Scientist: What are the two sequences, and how does the starting nanobody sit on its target?

The target, a HicB-family antitoxin from Caulobacteraceae (possibly one domain of it): MTHYIALIHKDNESDYGVSFPDFPGCISAGPTLEEARRMGAEALALHIEGMVEDGDAIPEPSGLDAVMHDPDNRDGVAILIPAEVKAKSVRVNVTLPQDALQAIDRYAEAHGLTRSGFLVTAARRMMEHEAA
The starting nanobody: QVQLQESGGGLVQAGGSLRLSCAASGRTDSIISMGWFRQAPGKEREFVAAVLISSGRTYYADSVKGRFTISRDNAKNTVFLQMNSLKPEDTAVYYCAGEVRERSGDRYKFSRYWGKGTQVTVSS

Folding the sequences together gives this model.
Amino acid sequence: MTHYIALIHKDNESDYGVSFPDFPGCISAGPTLEEARRMGAEALALHIEGMVEDGDAIPEPSGLDAVMHDPDNRDGVAILIPAEVKAKSVRVNVTLPQDALQAIDRYAEAHGLTRSGFLVTAARRMMEHEAA
Amino acid sequence: QVQLQESGGGLVQAGGSLRLSCAASGRTDSIISMGWFRQAPGKEREFVAAVLISSGRTYYADSVKGRFTISRDNAKNTVFLQMNSLKPEDTAVYYCAGEVRERSGDRYKFSRYWGKGTQVTVSS
């Protein structure tokens, strides 16, 4: 579960407005703080769903210091709103020596993995092993 | 159902100005925000500006702050985008977008509606 910062804004006579600095154009409002939070969460889910459908990358959450550094954000109240962000596979082209590729494919097939699955697993294992 | 119709696009020289309009029709009482996105060829659609209908609070992409102004006429369900100090990088199809909260039984659901787009071309 990923959490994104939402900014709550309220003038004396307005509804509670909600915006997401990591998702420009994702905005909402509600007549109470609780409704604004709920409406904001639904707006964020819809916005992310549309980005996934379009093949857009989903931004990583910004930290509070970065968000509040912008003067336009300092008149807002920051809250965290959870969003479910499923990783989207990205098609990439790589060039590998032919004998290495054949060895990779043989190993992956023997272990019930796709080529891509092997590459991700091997990279993760190598990075974790070196950190240990 | 909401329909959005843009107007005001065209060709302008760098440094010039254009004013876009977006009129909403249909069940407009459920619109919570209206705004503008743009898409240049080969690029992702990007946010430009938006306004919350209930409060009038405006939001701008960093790339247009200080040059573009969004405003609204709630009586006519219309938003305007005043684009000043235009640059060749502003060349794109500009889309009006509206976010709508519709009642479905005891719950609300959200929908986003798009206009057909209007071409803005800024020549050097």

Colleague: Every structure and binding outcome we discuss is a computer prediction, not a measurement. Residues are numbered sequentially along each chain. In the modelled complex, the nanobody's CDR1 and CDR2 lie along target strand residues Ile27 and Ser28, with Ser33 and Leu52 against Ile27. Tyr59 covers Ser19 and Ile27, while Arg57 reaches His9 and pairs with Asp75. CDR3 places Arg101, Tyr108 and Phe110 against the target helix at Met39, and the Arg112 side chain hydrogen-bonds to the backbone of Gly25. Framework residue Phe47 rests on Pro24 and Gly25. Two framework acids are poorly matched: Glu44 lies near the target's Asp56, and Asp62 near its Asp70.

Scientist: Take L52F in CDR2 with Y108V and R112Y in CDR3. How does that design do?

Colleague: It shows a large predicted loss, so the baseline stays as it is. Leu52 touches Ile27 and Ser28 in the baseline, Tyr108 touches Met39, and Arg112 holds the Gly25 backbone. The model finds no reliable binding pose for the variant, so there are no new contacts to compare. Losing the polar grip of Arg112 may contribute, but the three mutations can't be separated.

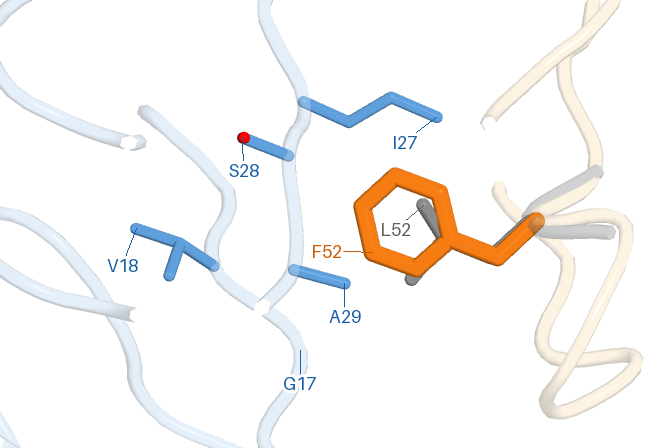
L52F in close-up, with the old side chain in gray, the new one in orange and target residues Gly17, Val18, Ile27, Ser28 and Ala29 in blue. Throughout, dashed lines are the polar contacts of just the one model drawn; some don't hold up in repeat predictions, and the text doesn't count them.

Scientist: And L52I, a change of shape only, alongside R101K and R112Y?

Colleague: Computed binding again goes down sharply, and the baseline is kept. Arg101 normally lies against Met39, and the other two residues do the jobs just described. Here too the pose is unreliable, so the contacts don't explain the result. R112Y is common to both failed designs, which makes it a suspect, though it is never tested alone.

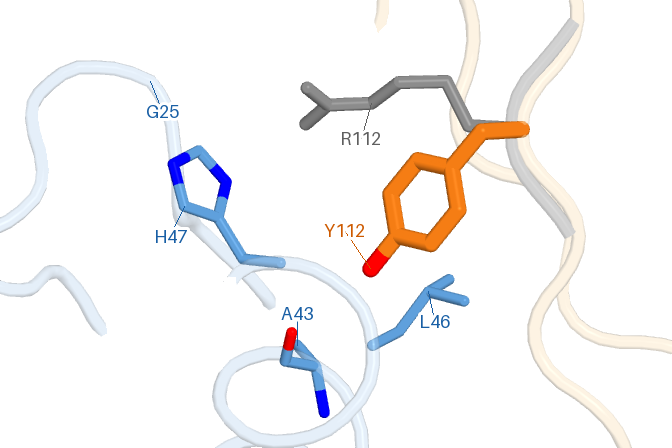
R112Y in close-up, with target residues Gly25, Ala43, Leu46 and His47.

Scientist: What about a single mutation in CDR1, S33Y?

Colleague: S33Y is expected to be a weaker binder, and it isn't carried forward. Both the small Ser33 and the much larger Tyr33 touch Ile27, so the contact list shows no loss. Tyrosine's bulk may fit poorly in this spot, but that is only an inference.

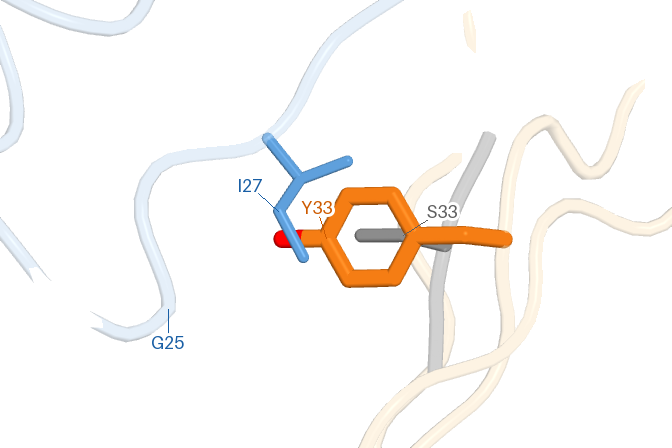
S33Y in close-up, with target residues Gly25 and Ile27.

Scientist: Next come V51L and Y59F in CDR2, with Y108F in CDR3.

Colleague: That combination is computed to be unfavorable, so the baseline holds. Phe59 still covers Ser19 and Ile27 and also reaches His9. Leu51, however, has no steady contact where Val51 had a marginal one with Ile27, and Phe108 loses Met39. Phe110 picks up Leu46 in partial exchange. The lost Met39 contact may matter, but the design can't assign blame to one mutation.

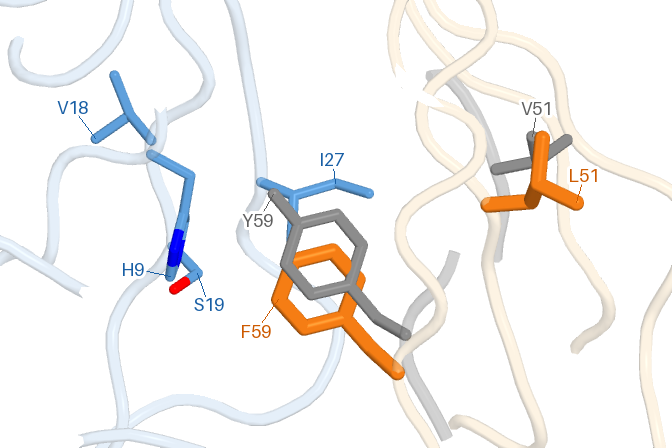
Y59F and V51L in close-up, with target residues His9, Val18, Ser19 and Ile27.

Scientist: How does S33T fare together with F110L and S111K?

Colleague: This one is a predicted gain, and all three mutations enter the baseline. Thr33 keeps the contact with Ile27. Leu110 keeps the nonpolar surface that Phe110 had against Met39, Glu42 and Ala43, and its backbone now hydrogen-bonds to Glu42. Lys111 touches Leu46 only marginally, as Ser111 did. The new hydrogen bond is a plausible source of the gain, though the three mutations arrive together.

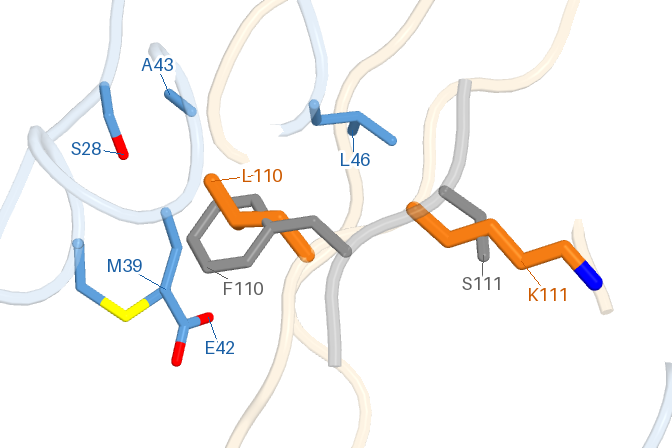
F110L and S111K in close-up, with target residues Ser28, Met39, Glu42, Ala43 and Leu46.

Scientist: Now R57L and Y59K in CDR2, plus E99D in CDR3.

Colleague: Computed binding goes down by a wide margin, and none of the three is kept. Arg57 hydrogen-bonds to His9 and forms a salt bridge with Asp75; Leu57 only touches His9. Lys59 gives up Tyr59's cover over Ser19 and keeps just a slight contact with Ile27, plus one with Asn73. Asp99 changes little, with fleeting contacts before and after. An uncharged leucine can't pair with Asp75, which probably hurts, but the Tyr59 change is mixed in.

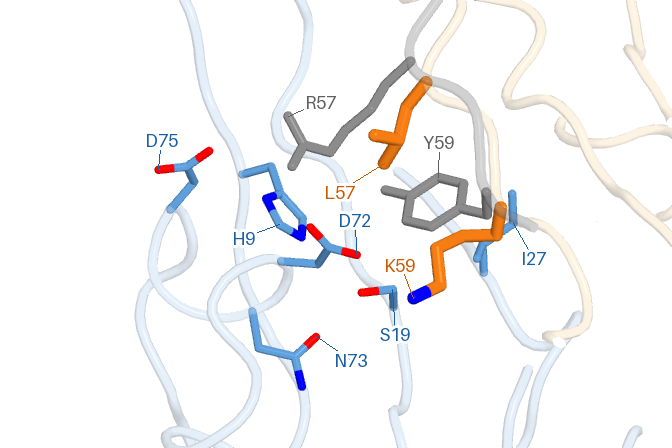
Y59K and R57L in close-up, with target residues His9, Ser19, Ile27, Asp72, Asn73 and Asp75.

Scientist: R101K appeared earlier in a group. What does it do alone?

Colleague: It is essentially neutral in the predictions, and the baseline keeps Arg101. Lysine and arginine both lie against Met39. Both are long and positively charged, which would fit the lack of change.

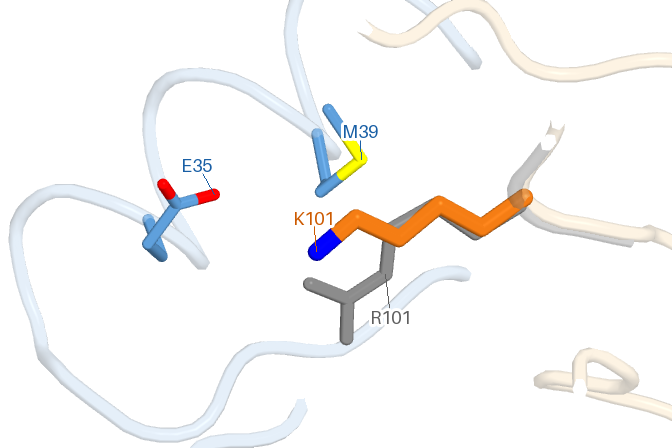
R101K in close-up, with target residues Glu35 and Met39.

Scientist: And Y59I by itself, which keeps a nonpolar side chain in CDR2?

Colleague: Y59I is expected to be a much weaker binder, so Tyr59 stays. Tyr59 spans Ser19 and Ile27, but the model gives no dependable pose with isoleucine, and so no contacts to read. The inference is that being nonpolar isn't enough here, and that the broad aromatic ring matters.

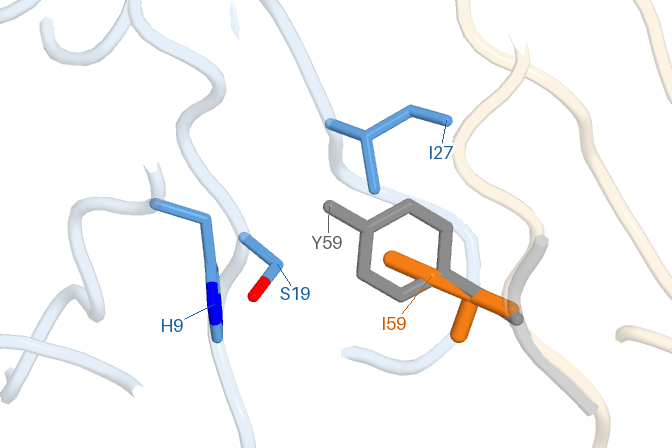
Y59I in close-up, with target residues His9, Ser19 and Ile27.

Scientist: Then Y59G, which removes the side chain altogether?

Colleague: Another large predicted loss, with the baseline unchanged. Glycine has nothing to lay over Ser19 and Ile27, and the model again can't place the nanobody reliably. That agrees with the idea that the site needs a large side chain.

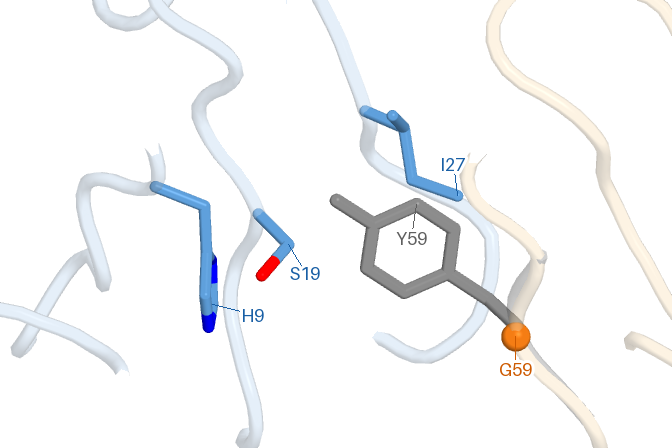
Y59G in close-up, with target residues His9, Ser19 and Ile27.

Scientist: Consider T33D in CDR1 with L52F and Y59I in CDR2.

Colleague: The design is computed to be highly unfavorable, and the baseline stays put. Thr33 touches Ile27, and Leu52 now reaches Ala29 as well as Ile27 and Ser28. No trustworthy pose replaces them. Y59I is damaging alone, so it may account for much of this; the design says little about the other two mutations.

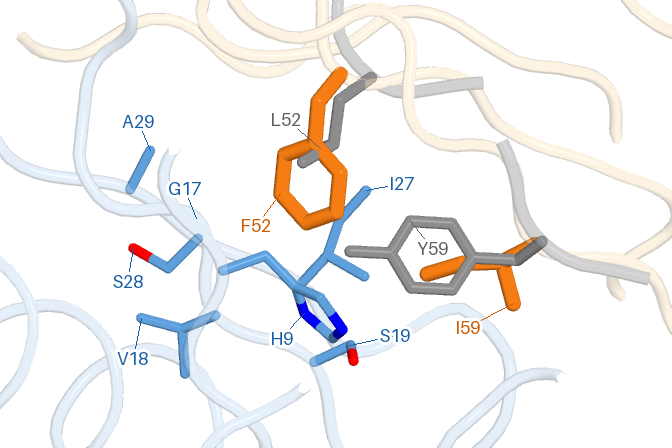
L52F and Y59I in close-up, with target residues His9, Gly17, Val18, Ser19, Ile27, Ser28 and Ala29.

Scientist: Does L52Q with Y59W look any different?

Colleague: Computed binding barely moves, and neither mutation is adopted. Trp59 covers Ser19 and Ile27 just as Tyr59 does, consistent with a need for a large aromatic. Gln52 keeps Ala29 but drops Ile27 and Ser28. Elsewhere, the Ser54 side chain hydrogen-bonds to the Asp15 backbone, and Arg101 pairs with Asp15. Asp62 is no longer near Asp70, but Arg107 now sits near the target's Arg38, a repulsive pairing. These shifts may roughly cancel.

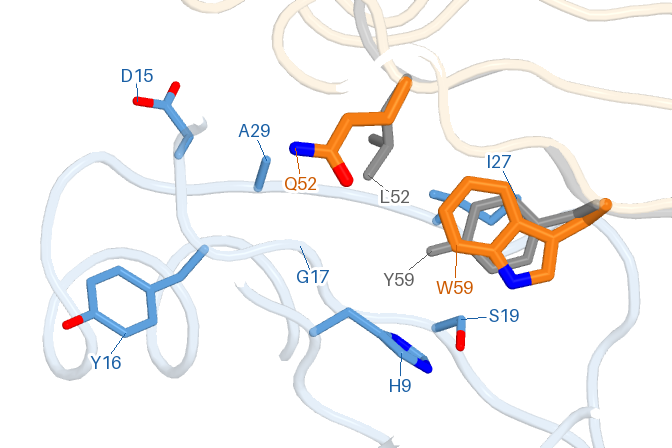
L52Q and Y59W in close-up, with target residues His9, Asp15, Tyr16, Gly17, Ser19, Ile27 and Ala29.

Scientist: What happens with S54R alone in CDR2?

Colleague: S54R is expected to be a stronger binder, and it joins the baseline. Ser54 only grazes Asp15, whereas Arg54 rests against it and forms a salt bridge. A positive charge facing an acid is the likely reason, and here a single mutation carries the whole gain.

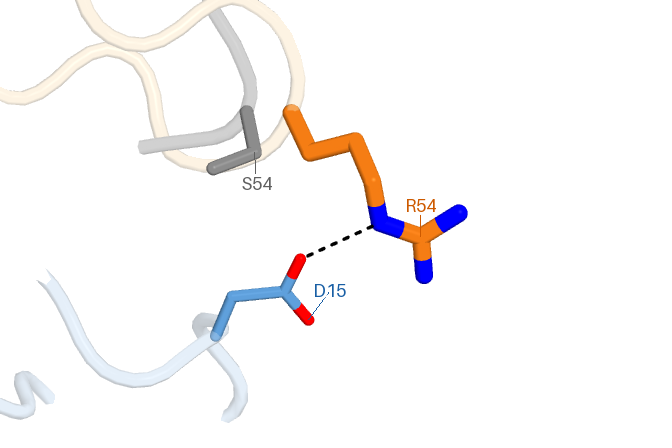
S54R in close-up, with target residue Asp15.

Scientist: Now I32Y and T33V in CDR1, with R54H in CDR2.

Colleague: That is a predicted loss, so the baseline keeps Ile32, Thr33 and Arg54. His54 loses the salt bridge and only brushes Asp15. Tyr32 keeps Ser28 but not Ala29, while Val33 still meets Ile27. Leu52 also loses Ile27, and the backbone hydrogen bond from Leu110 to Glu42 disappears. Losing the Asp15 salt bridge fits the weaker result, though it isn't the only change.

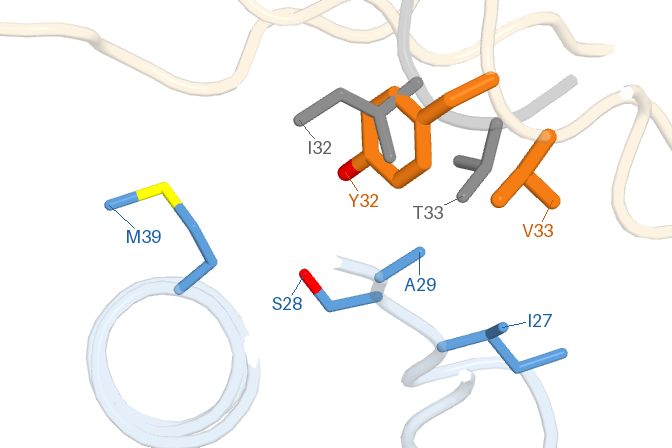
I32Y and T33V in close-up, with target residues Ile27, Ser28, Ala29 and Met39.

Scientist: And L110G in CDR3?

Colleague: Computed binding drops heavily, and Leu110 remains. Leucine covers Met39, Glu42 and Ala43, but glycine makes only slight contacts along the helix, and its backbone hydrogen bond to Glu42 is gone. The whole pose shifts, and Arg112 loses the Gly25 backbone. Removing the nonpolar side chain probably loosens CDR3 from the helix.

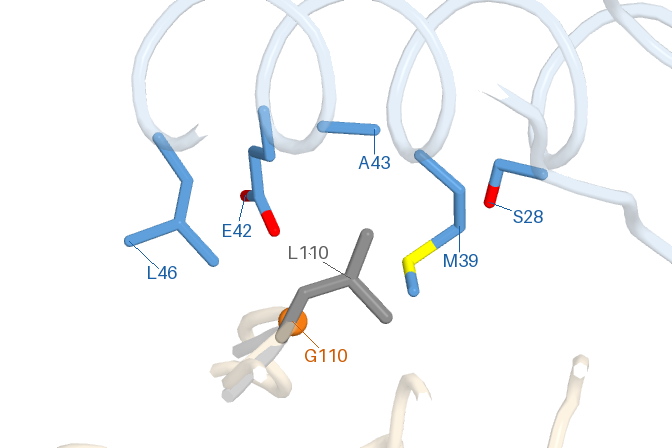
L110G in close-up, with target residues Ser28, Met39, Glu42, Ala43 and Leu46.

Scientist: Back at position 59, how does Y59R do?

Colleague: Very poorly: it is expected to be a far weaker binder, and the baseline is unchanged. Arginine is large, but the model finds no firm pose with it over Ser19 and Ile27. Size without an aromatic ring seems not to be enough.

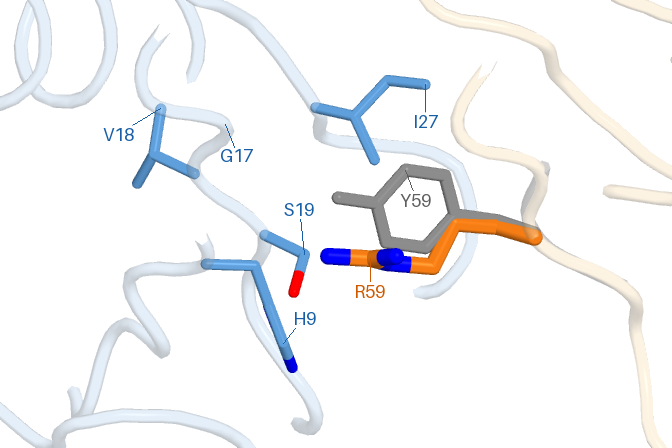
Y59R in close-up, with target residues His9, Gly17, Val18, Ser19 and Ile27.

Scientist: What about E99L with K111S, both in CDR3?

Colleague: The pair is computed to be favorable, and both mutations are carried forward, returning position 111 to its original serine. Glu99 makes only passing contacts with Ile27 and Leu46, while Leu99 settles against Ser28. The Thr33 side chain gains a hydrogen bond to the Ile27 backbone, and Asp62 is no longer near Asp70. Residue 111 grazes Leu46 either way, so E99L is the likelier contributor, but the pair isn't separated.

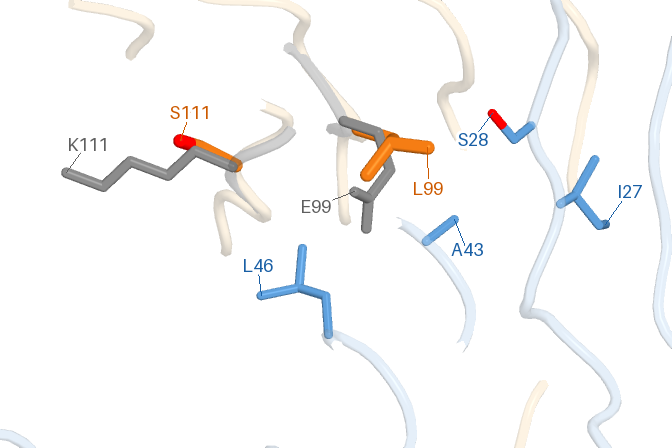
E99L and K111S in close-up, with target residues Ile27, Ser28, Ala43 and Leu46.

Scientist: And R101S with L110R, also in CDR3?

Colleague: A large predicted loss, so the baseline keeps Arg101 and Leu110. Ser101 has no steady contact, where Arg101 rests on Met39 despite lying near the target's Arg38. Arg110 gains hydrogen bonds to Ser28 and the Ala29 backbone, but gives up Ala43 and the backbone hydrogen bond to Glu42. Thr33 also loses its hydrogen bond to Ile27. The new polar contacts apparently don't repay the lost ones, though the two mutations can't be told apart.

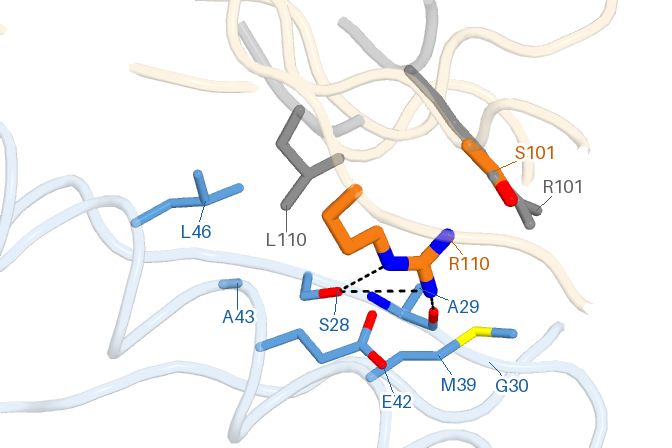
L110R and R101S in close-up, with target residues Ser28, Ala29, Gly30, Met39, Glu42, Ala43 and Leu46.

Scientist: So which design comes out on top?

Colleague: The baseline with E99L and K111S is the overall best, and is predicted to bind far better than the start. Relative to the start it carries S33T, S54R, E99L and F110L.

The best design: QVQLQESGGGLVQAGGSLRLSCAASGRTDSIITMGWFRQAPGKEREFVAAVLIRSGRTYYADSVKGRFTISRDNAKNTVFLQMNSLKPEDTAVYYCAGLVRERSGDRYKLSRYWGKGTQVTVSS

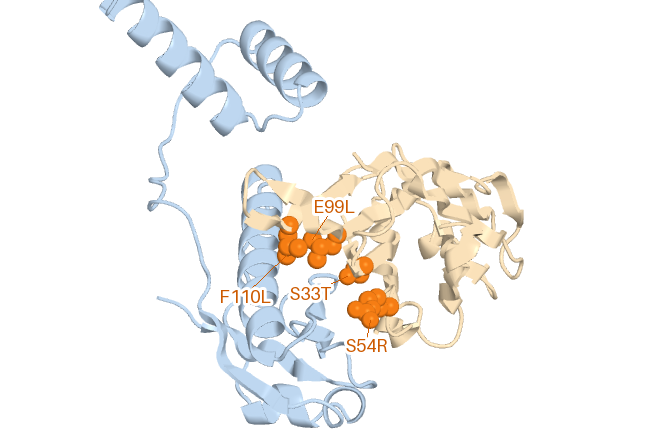
The whole complex, with the target in pale blue, the nanobody in pale orange and the side chains that differ from the start as orange spheres.

Scientist: What does this target want from a binder?

Colleague: The predictions favor a large aromatic at 59, over Ser19 and Ile27. Tyrosine and tryptophan are both compatible with good binding, phenylalanine is unresolved because it is only seen in a group, and isoleucine, glycine and arginine each fail alone.

At 54, they favor arginine opposite Asp15. Arg57, facing His9 and Asp75, also looks worth keeping, though its only replacement comes in a group.

At 110, a nonpolar side chain suits Met39 and Ala43. Leucine works, glycine is clearly harmful, and arginine does badly alongside R101S. At 101, lysine can stand in for arginine.

At 33, threonine sits in the best design and tyrosine is unfavorable alone. Leu99 against Ser28 looks helpful, while 111 seems to matter little. Leu52 and Arg112 are safest left alone: no replacement improves on them, but none is tested singly.

What to avoid, then, is stripping the aromatic from 59, emptying 110, or giving up positive charge near the target's acidic loops. Glu44 still lies near Asp56 in the best design, a mismatch that none of these mutations addresses.